A nanobody against the sulfur carrier protein ThiS

The starting nanobody rests all three CDR loops on ThiS from a Fulvivirga species, covering a helix, the following loop and neighbouring strands. Every structure and outcome here is computed, and none has been tested experimentally.

Target sequence: MDVSVNHESYQLDETINLQRLIERLDLSESGIAIAINNVIINRSDWRQTQLSDRDNILIIQAVQGG

Starting design: QVQLVESGGGLVQAGGSLRLSCTASGRTSSIVRVAWFRQAPGKERDRVSAIKIILGGTWYHDSVKGRFTISRDNAKNTVYLQMNSLKPEDTAVYYCAARIISSDPDTDEYDYWGQGTQVTVSS

Folding the sequences together gives this model.
């Protein structure tokens, strides 16, 4: 399964949810916002959002005053 | 397969500066984090600094904060370690290591390692 994260291509060897992807990217869960195919995914939905082949994922830092 | 090659090591006087480079080749699109480690003779290998590919977050060991800077150039698949205000205790072999996306996130392991580059800081 191939996905794009911030325009970097990644090949995943299994179907995973968005929460698991964040863990594999070594990202802190706090202070980020995520969209898949231009649709914002609320943090409460990350564990239930399964990734699909060729998903386009954007992750941004939601910075506090900085 | 990912290959990592370090360069930029050498002999420098205390207070001087060096810039190390770590160039990745092969399947570099799998990399999620790059780190610099160092090992002095008779010592354990310690992590010096790290940078995350997504969002660019950086980490520094307390012994190098304010003196060392890690950075990345995506176009060249290269991670740099700028080392300023070098001290004799910074003398070590410096290794570049990469963690890939398939790695178990519950471990703090790195999947690929370079051969190392020697940094020697004389007083």

Numbering is sequential along each chain. The binder's V32, I54 and I101 gather around target Y10 and L25, while its R33 and K52 meet target D26. Each step makes replacements in the parent sequence, the best binder so far.

Problem: What follows from S to P at position 29 and K to R at position 52? S29 grazes target S9 and Y10; K52 hydrogen-bonds to target D26's backbone.

Solution: The design ranks better and becomes the parent sequence. R52 keeps that bond and adds a salt bridge to D26, plausibly outweighing a lost hydrogen bond between binder R27 and target Q11, though P29 may contribute.

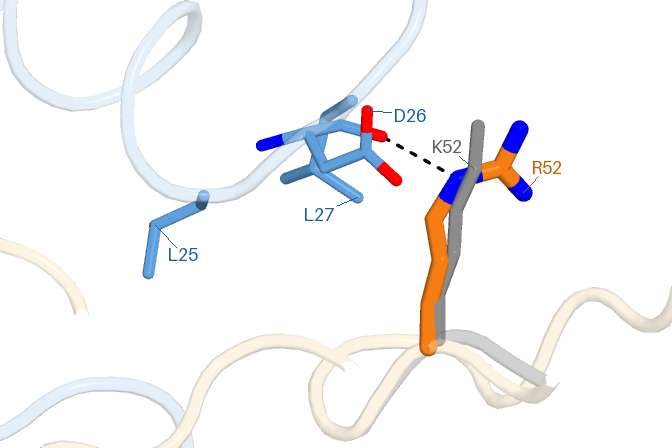
K to R at position 52 beside target D26, with the old side chain gray, the new orange and target residues blue. Throughout, dashed lines are the polar contacts of just the one model drawn; the text counts only contacts that most of the models share.

Problem: What about P to D at position 29, R to K at 52, I to L at 54 and S to E at 102? P29 and S102 only brush the target, R52 pairs with its D26, and I54 contacts a broad patch including its V5, Y10 and L25.

Solution: This ranks far worse. The salt bridge from position 52 disappears and L54 reaches only target V5 and L27. New bridges to target R20 apparently cannot compensate.

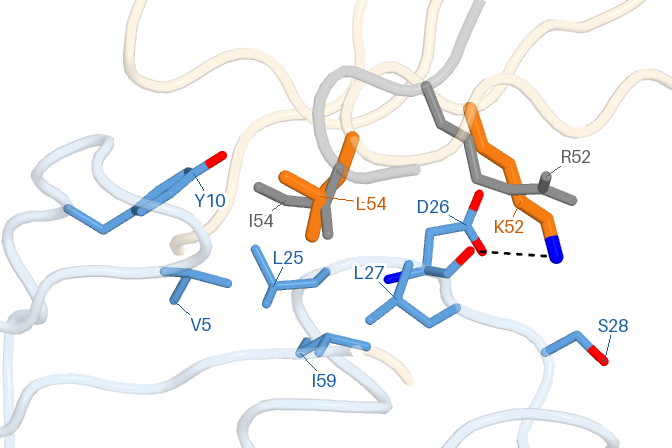
I to L at position 54 and R to K at 52, near target V5, D26 and L27.

Problem: How do I to M at position 54, L to F at 55, I to T at 100 and I to F at 101 fare? I54 and I101 share target Y10 and L25, L55 meets target L27, I59 and I60, and I100 has no lasting contact.

Solution: The variant is predicted to bind more tightly, and all four carry forward. F101 adds target L21 and a backbone hydrogen bond to R24, F55 adds target Q61, and binder D106 pairs with target R20. M54 touches less, so the rings may supply the gain by filling hydrophobic surface.

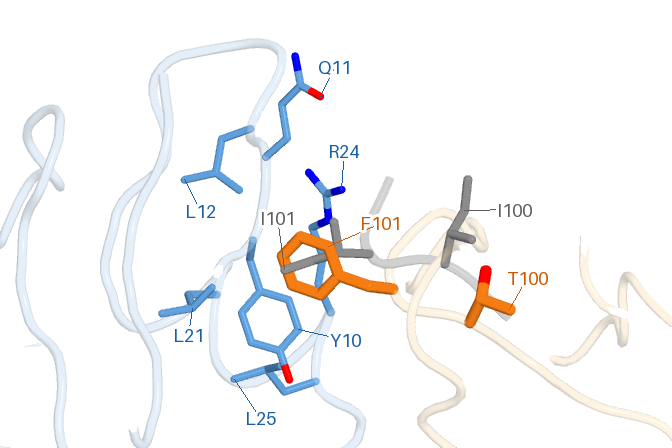
I to F at position 101 and I to T at 100, near target Y10, L21 and R24.

Problem: What happens with F to P at position 55 and P to L at 105? F55 lies against target L27 and I59 to Q61, and P105 against target R20, E23 and R24.

Solution: The ranking is far worse, with no reliable placement. Proline may distort CDR2, while leucine may loosen CDR3.

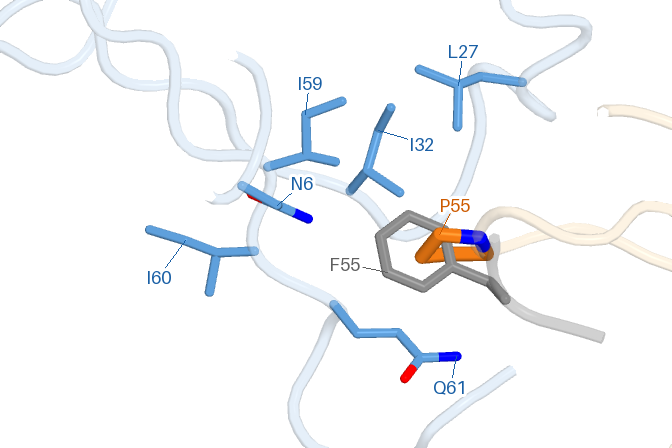
F to P at position 55, near target L27 and I59.

Problem: And S to V at position 30, V to L at 32, F to E at 101 and P to N at 105? S30 skims target Y10, V32 meets target L25 and D26, and F101 and P105 rest on the helix.

Solution: Predicted binding is far weaker, and the pose is uncertain. Putting glutamate's charge among the target's leucines is a likely cost.

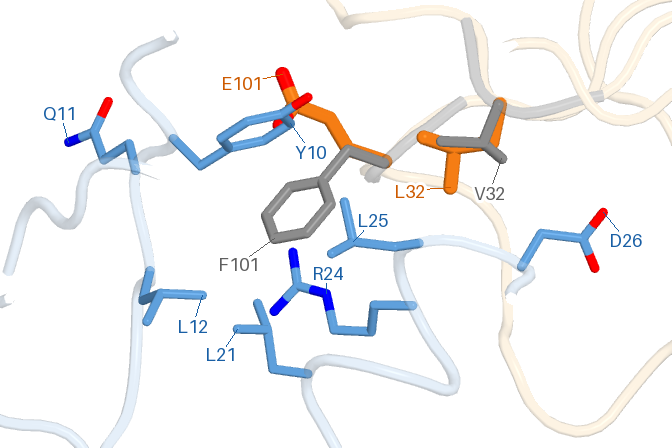
F to E at position 101 and V to L at 32, overlaid on the parent's pose near target Y10 and L25.

Problem: What comes of V to I at position 32, R to G at 33, F to S at 55 and T to N at 100? V32 and R33 contact target D26, F55 covers target I59, and T100 grazes target R24.

Solution: The design ranks far worse and finds no settled position. Removing both a salt-bridging arginine and an aromatic ring probably leaves too little grip.

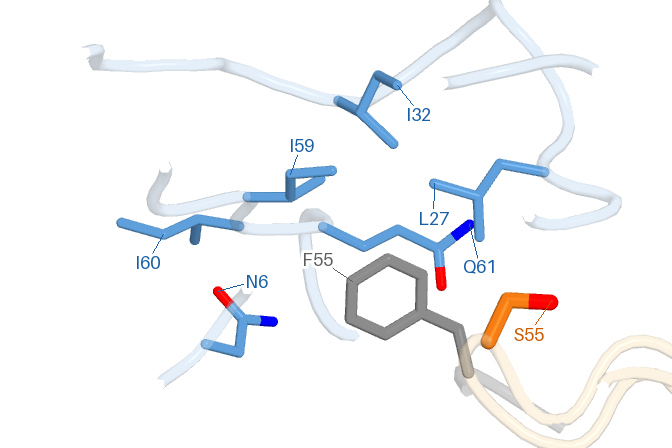
F to S at position 55, overlaid on the parent's pose near target L27 and I59.

Problem: Where do F to W at position 55 and D to R at 106 lead? F55 lies along target I59 to Q61; D106 pairs with target R20 but sits near the like-charged E23.

Solution: They rank far worse. W55 trades target I60 for I32, and R106 makes no steady contact. The lost salt bridge, tryptophan's bulk or both could be responsible.

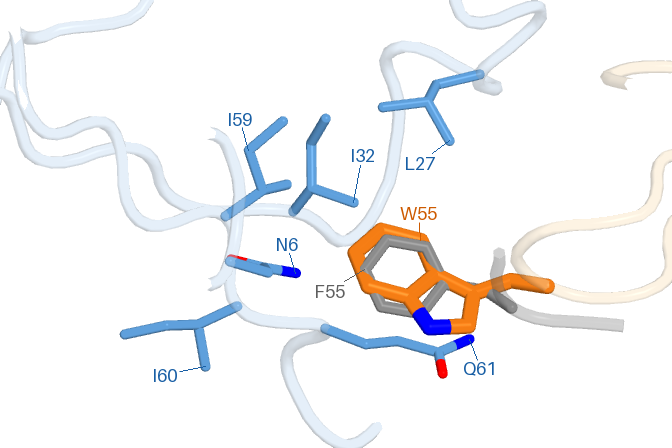
F to W at position 55, near target I32, I59 and I60.

Problem: What about R to Y at position 52, M to I at 54 and D to W at 106? R52 and D106 bridge to target D26 and R20, and M54 touches target L25 and L27.

Solution: This variant is predicted to bind far more weakly, without a dependable pose. Isoleucine served at position 54 earlier, so suspicion falls on removing the two charges.

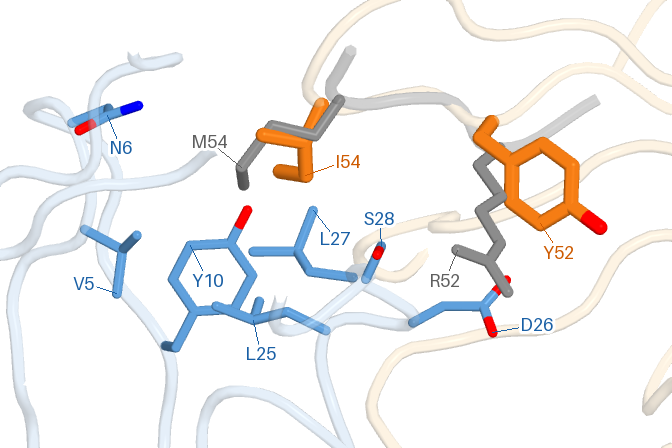
M to I at position 54 and R to Y at 52, near target L25, D26 and L27.

Problem: How do S to H at position 30, V to M at 32, F to L at 101 and D to R at 106 compare? S30 brushes target Y10, V32 and F101 share target L25, and D106 pairs with target R20.

Solution: Together they rank far worse. H30 settles against Y10, but L101 misses target L21 and L25, and R106 gives up the salt bridge. Those CDR3 losses probably dominate.

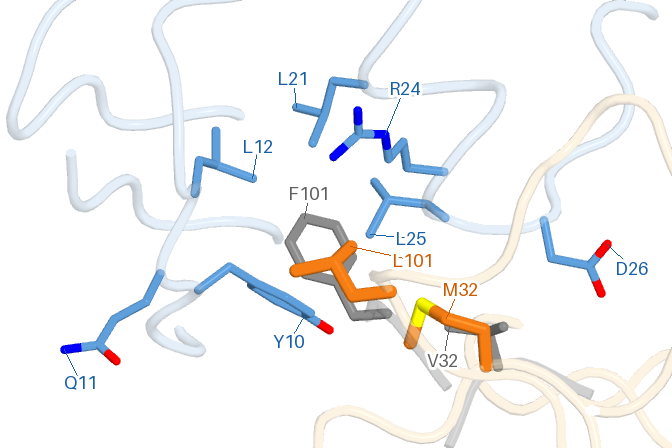
F to L at position 101 and V to M at 32, near target L21 and L25.

Problem: What follows from S to D at position 30 and F to L at both 55 and 101? S30 skims target Y10, while the rings cover the patches around target I59 and L21.

Solution: Far weaker binding is predicted, with no trustworthy pose. Leucine is still hydrophobic, so size and shape may matter, although D30's new charge clouds the comparison.

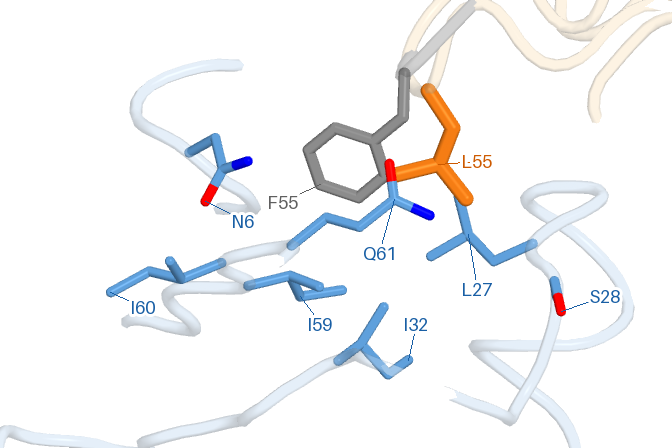
F to L at position 55, overlaid on the parent's pose near target L27 and I59.

Problem: What happens with S to H at position 30, G to Q at 57 and S to D at 102? The serines lightly touch target Y10 and R24 respectively; G57 has no steady partner.

Solution: This ranks better and becomes the parent sequence. H30 rests on Y10 and hydrogen-bonds to target E8, D102 forms a salt bridge with R24, and Q57 grazes target S28 and Q61. The gain likely comes from adding polar contacts around an intact hydrophobic centre.

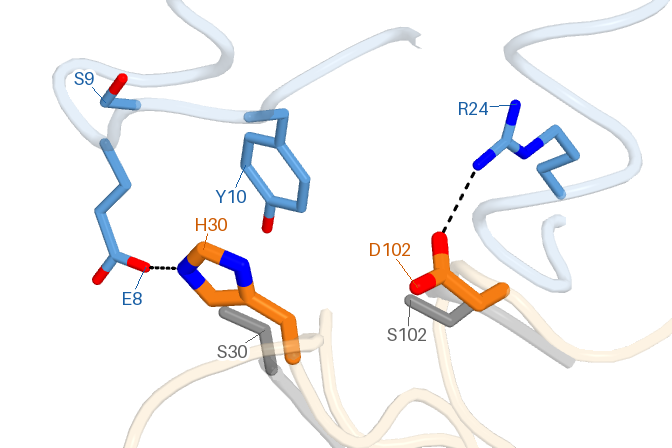
S to H at position 30 and S to D at 102, near target E8, Y10 and R24.

Problem: And H to S at position 30, F to L at 55 and F to I at 101? H30 contacts target E8 and Y10, F55 the target's I59 strand, and F101 the patch around target L21.

Solution: Restoring these starting residues ranks far worse. The E8 bond goes, L55 keeps only target L27, and I101 misses L21, suggesting that the smaller side chains lack reach.

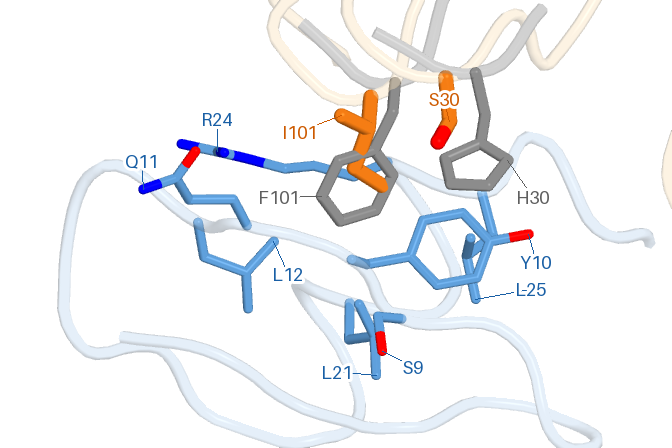
F to I at position 101 and H to S at 30, near target Y10 and L21.

Problem: What comes of H to L at position 30, V to T at 32 and P to R at 105? H30 meets target E8 and Y10, V32 target L25 and D26, and P105 the helix.

Solution: The design is expected to bind far more weakly. Neither L30 nor R105 holds a contact, and binder R52 loses its salt bridge, so the cost seems widely spread.

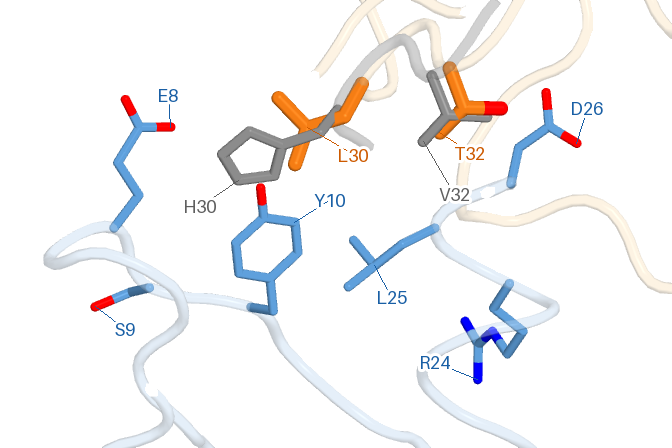
V to T at position 32 and H to L at 30, near target E8, Y10 and L25.

Problem: How do R to F at position 52, T to N at 100 and F to P at 101 fare? R52 pairs with target D26, T100 brushes target R24, and F101 makes a backbone hydrogen bond to R24.

Solution: They rank far worse, leaving the placement unclear. Phenylalanine cannot form a salt bridge, and proline removes the aromatic ring at 101 and may bend the loop.

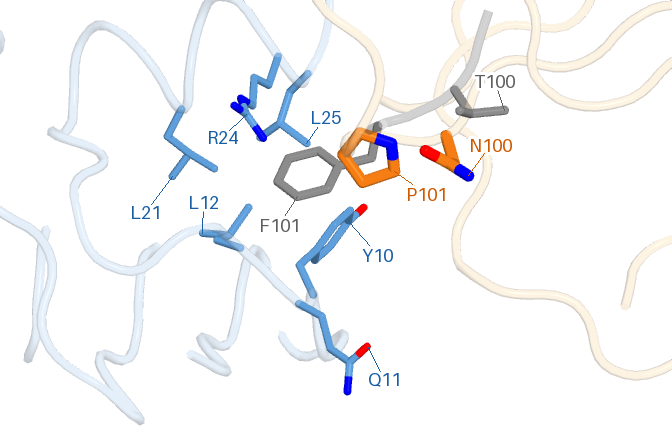
F to P at position 101 and T to N at 100, near target R24 and L25.

Problem: Where do F to R at position 55 and D to N at 106 lead? F55 covers target L27 and I59 to Q61, and D106 pairs with target R20.

Solution: Modelled binding is far weaker. R55 hydrogen-bonds to the backbone of the target's S30 but leaves I59 and I60. Salt bridges from binder positions 52 and 106 also vanish, probably compounding the cost.

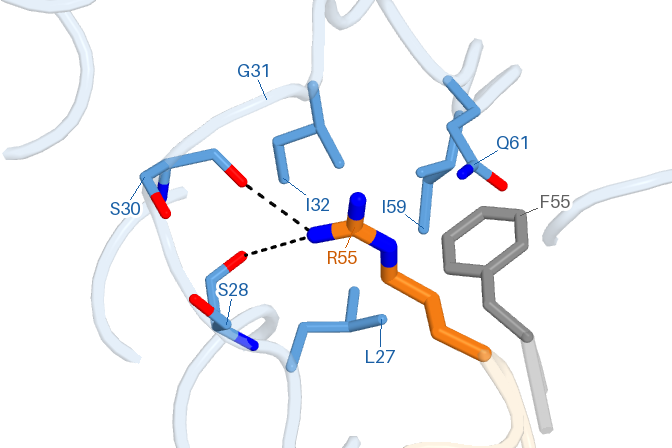
F to R at position 55, near target L27, S30 and I59.

Problem: What about R to Q at position 33, F to Y at 101 and D to N at 106? R33 and D106 bridge to target D26 and R20, and F101 sits between target Y10 and the helix.

Solution: The result ranks far worse. Y101 keeps the same contacts, Q33 hydrogen-bonds to D26, and N106 scarcely reaches R20. Losing two salt bridges is the likelier cause, though tyrosine's hydroxyl could also hurt.

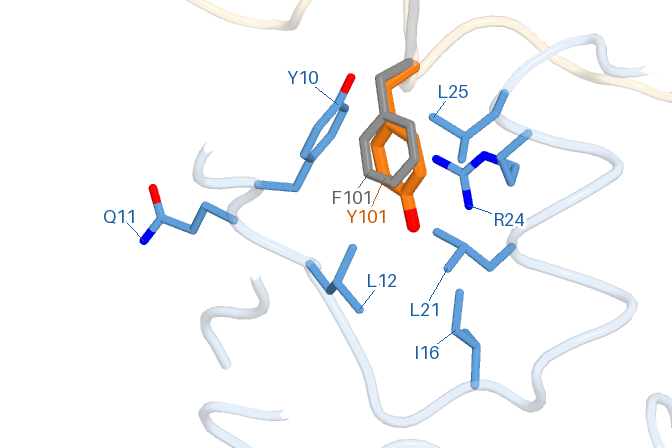
F to Y at position 101, near target Y10, L12 and L21.

The best design carries the replacements from steps 1, 3 and 11. It ranks far better than the start, with a confidently predicted interface.

Final design: QVQLVESGGGLVQAGGSLRLSCTASGRTPHIVRVAWFRQAPGKERDRVSAIRIMFGQTWYHDSVKGRFTISRDNAKNTVYLQMNSLKPEDTAVYYCAARTFDSDPDTDEYDYWGQGTQVTVSS

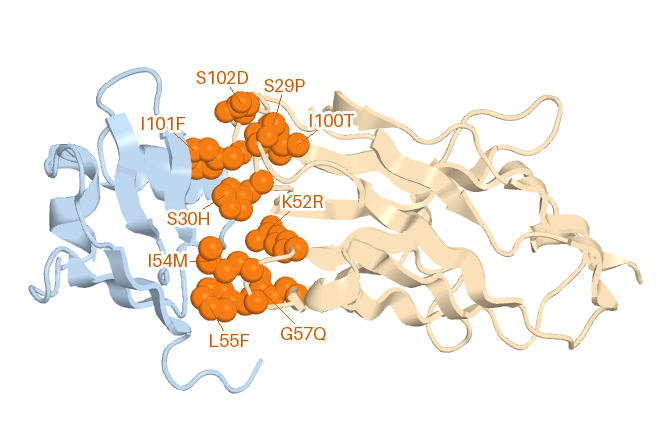
The final complex, with the target pale blue, the binder pale orange and side chains that differ from the start as orange spheres.

Because replacements come in groups, preferences at single positions remain inferences. The predictions favor phenylalanine at binder position 101, against target Y10, L12, L21 and L25, and at 55, against target L27 and I59 to Q61. The binder's V32, M54 and P105 supply supporting packing. Around this centre, the predictions favor matched polar partners: R33 and R52 for target D26, D102 for target R24, D106 for target R20, and H30 for target E8 and Y10. They argue against shrinking either phenylalanine, substituting a charged residue or proline there, replacing P105, and neutralizing or reversing the charges that form salt bridges.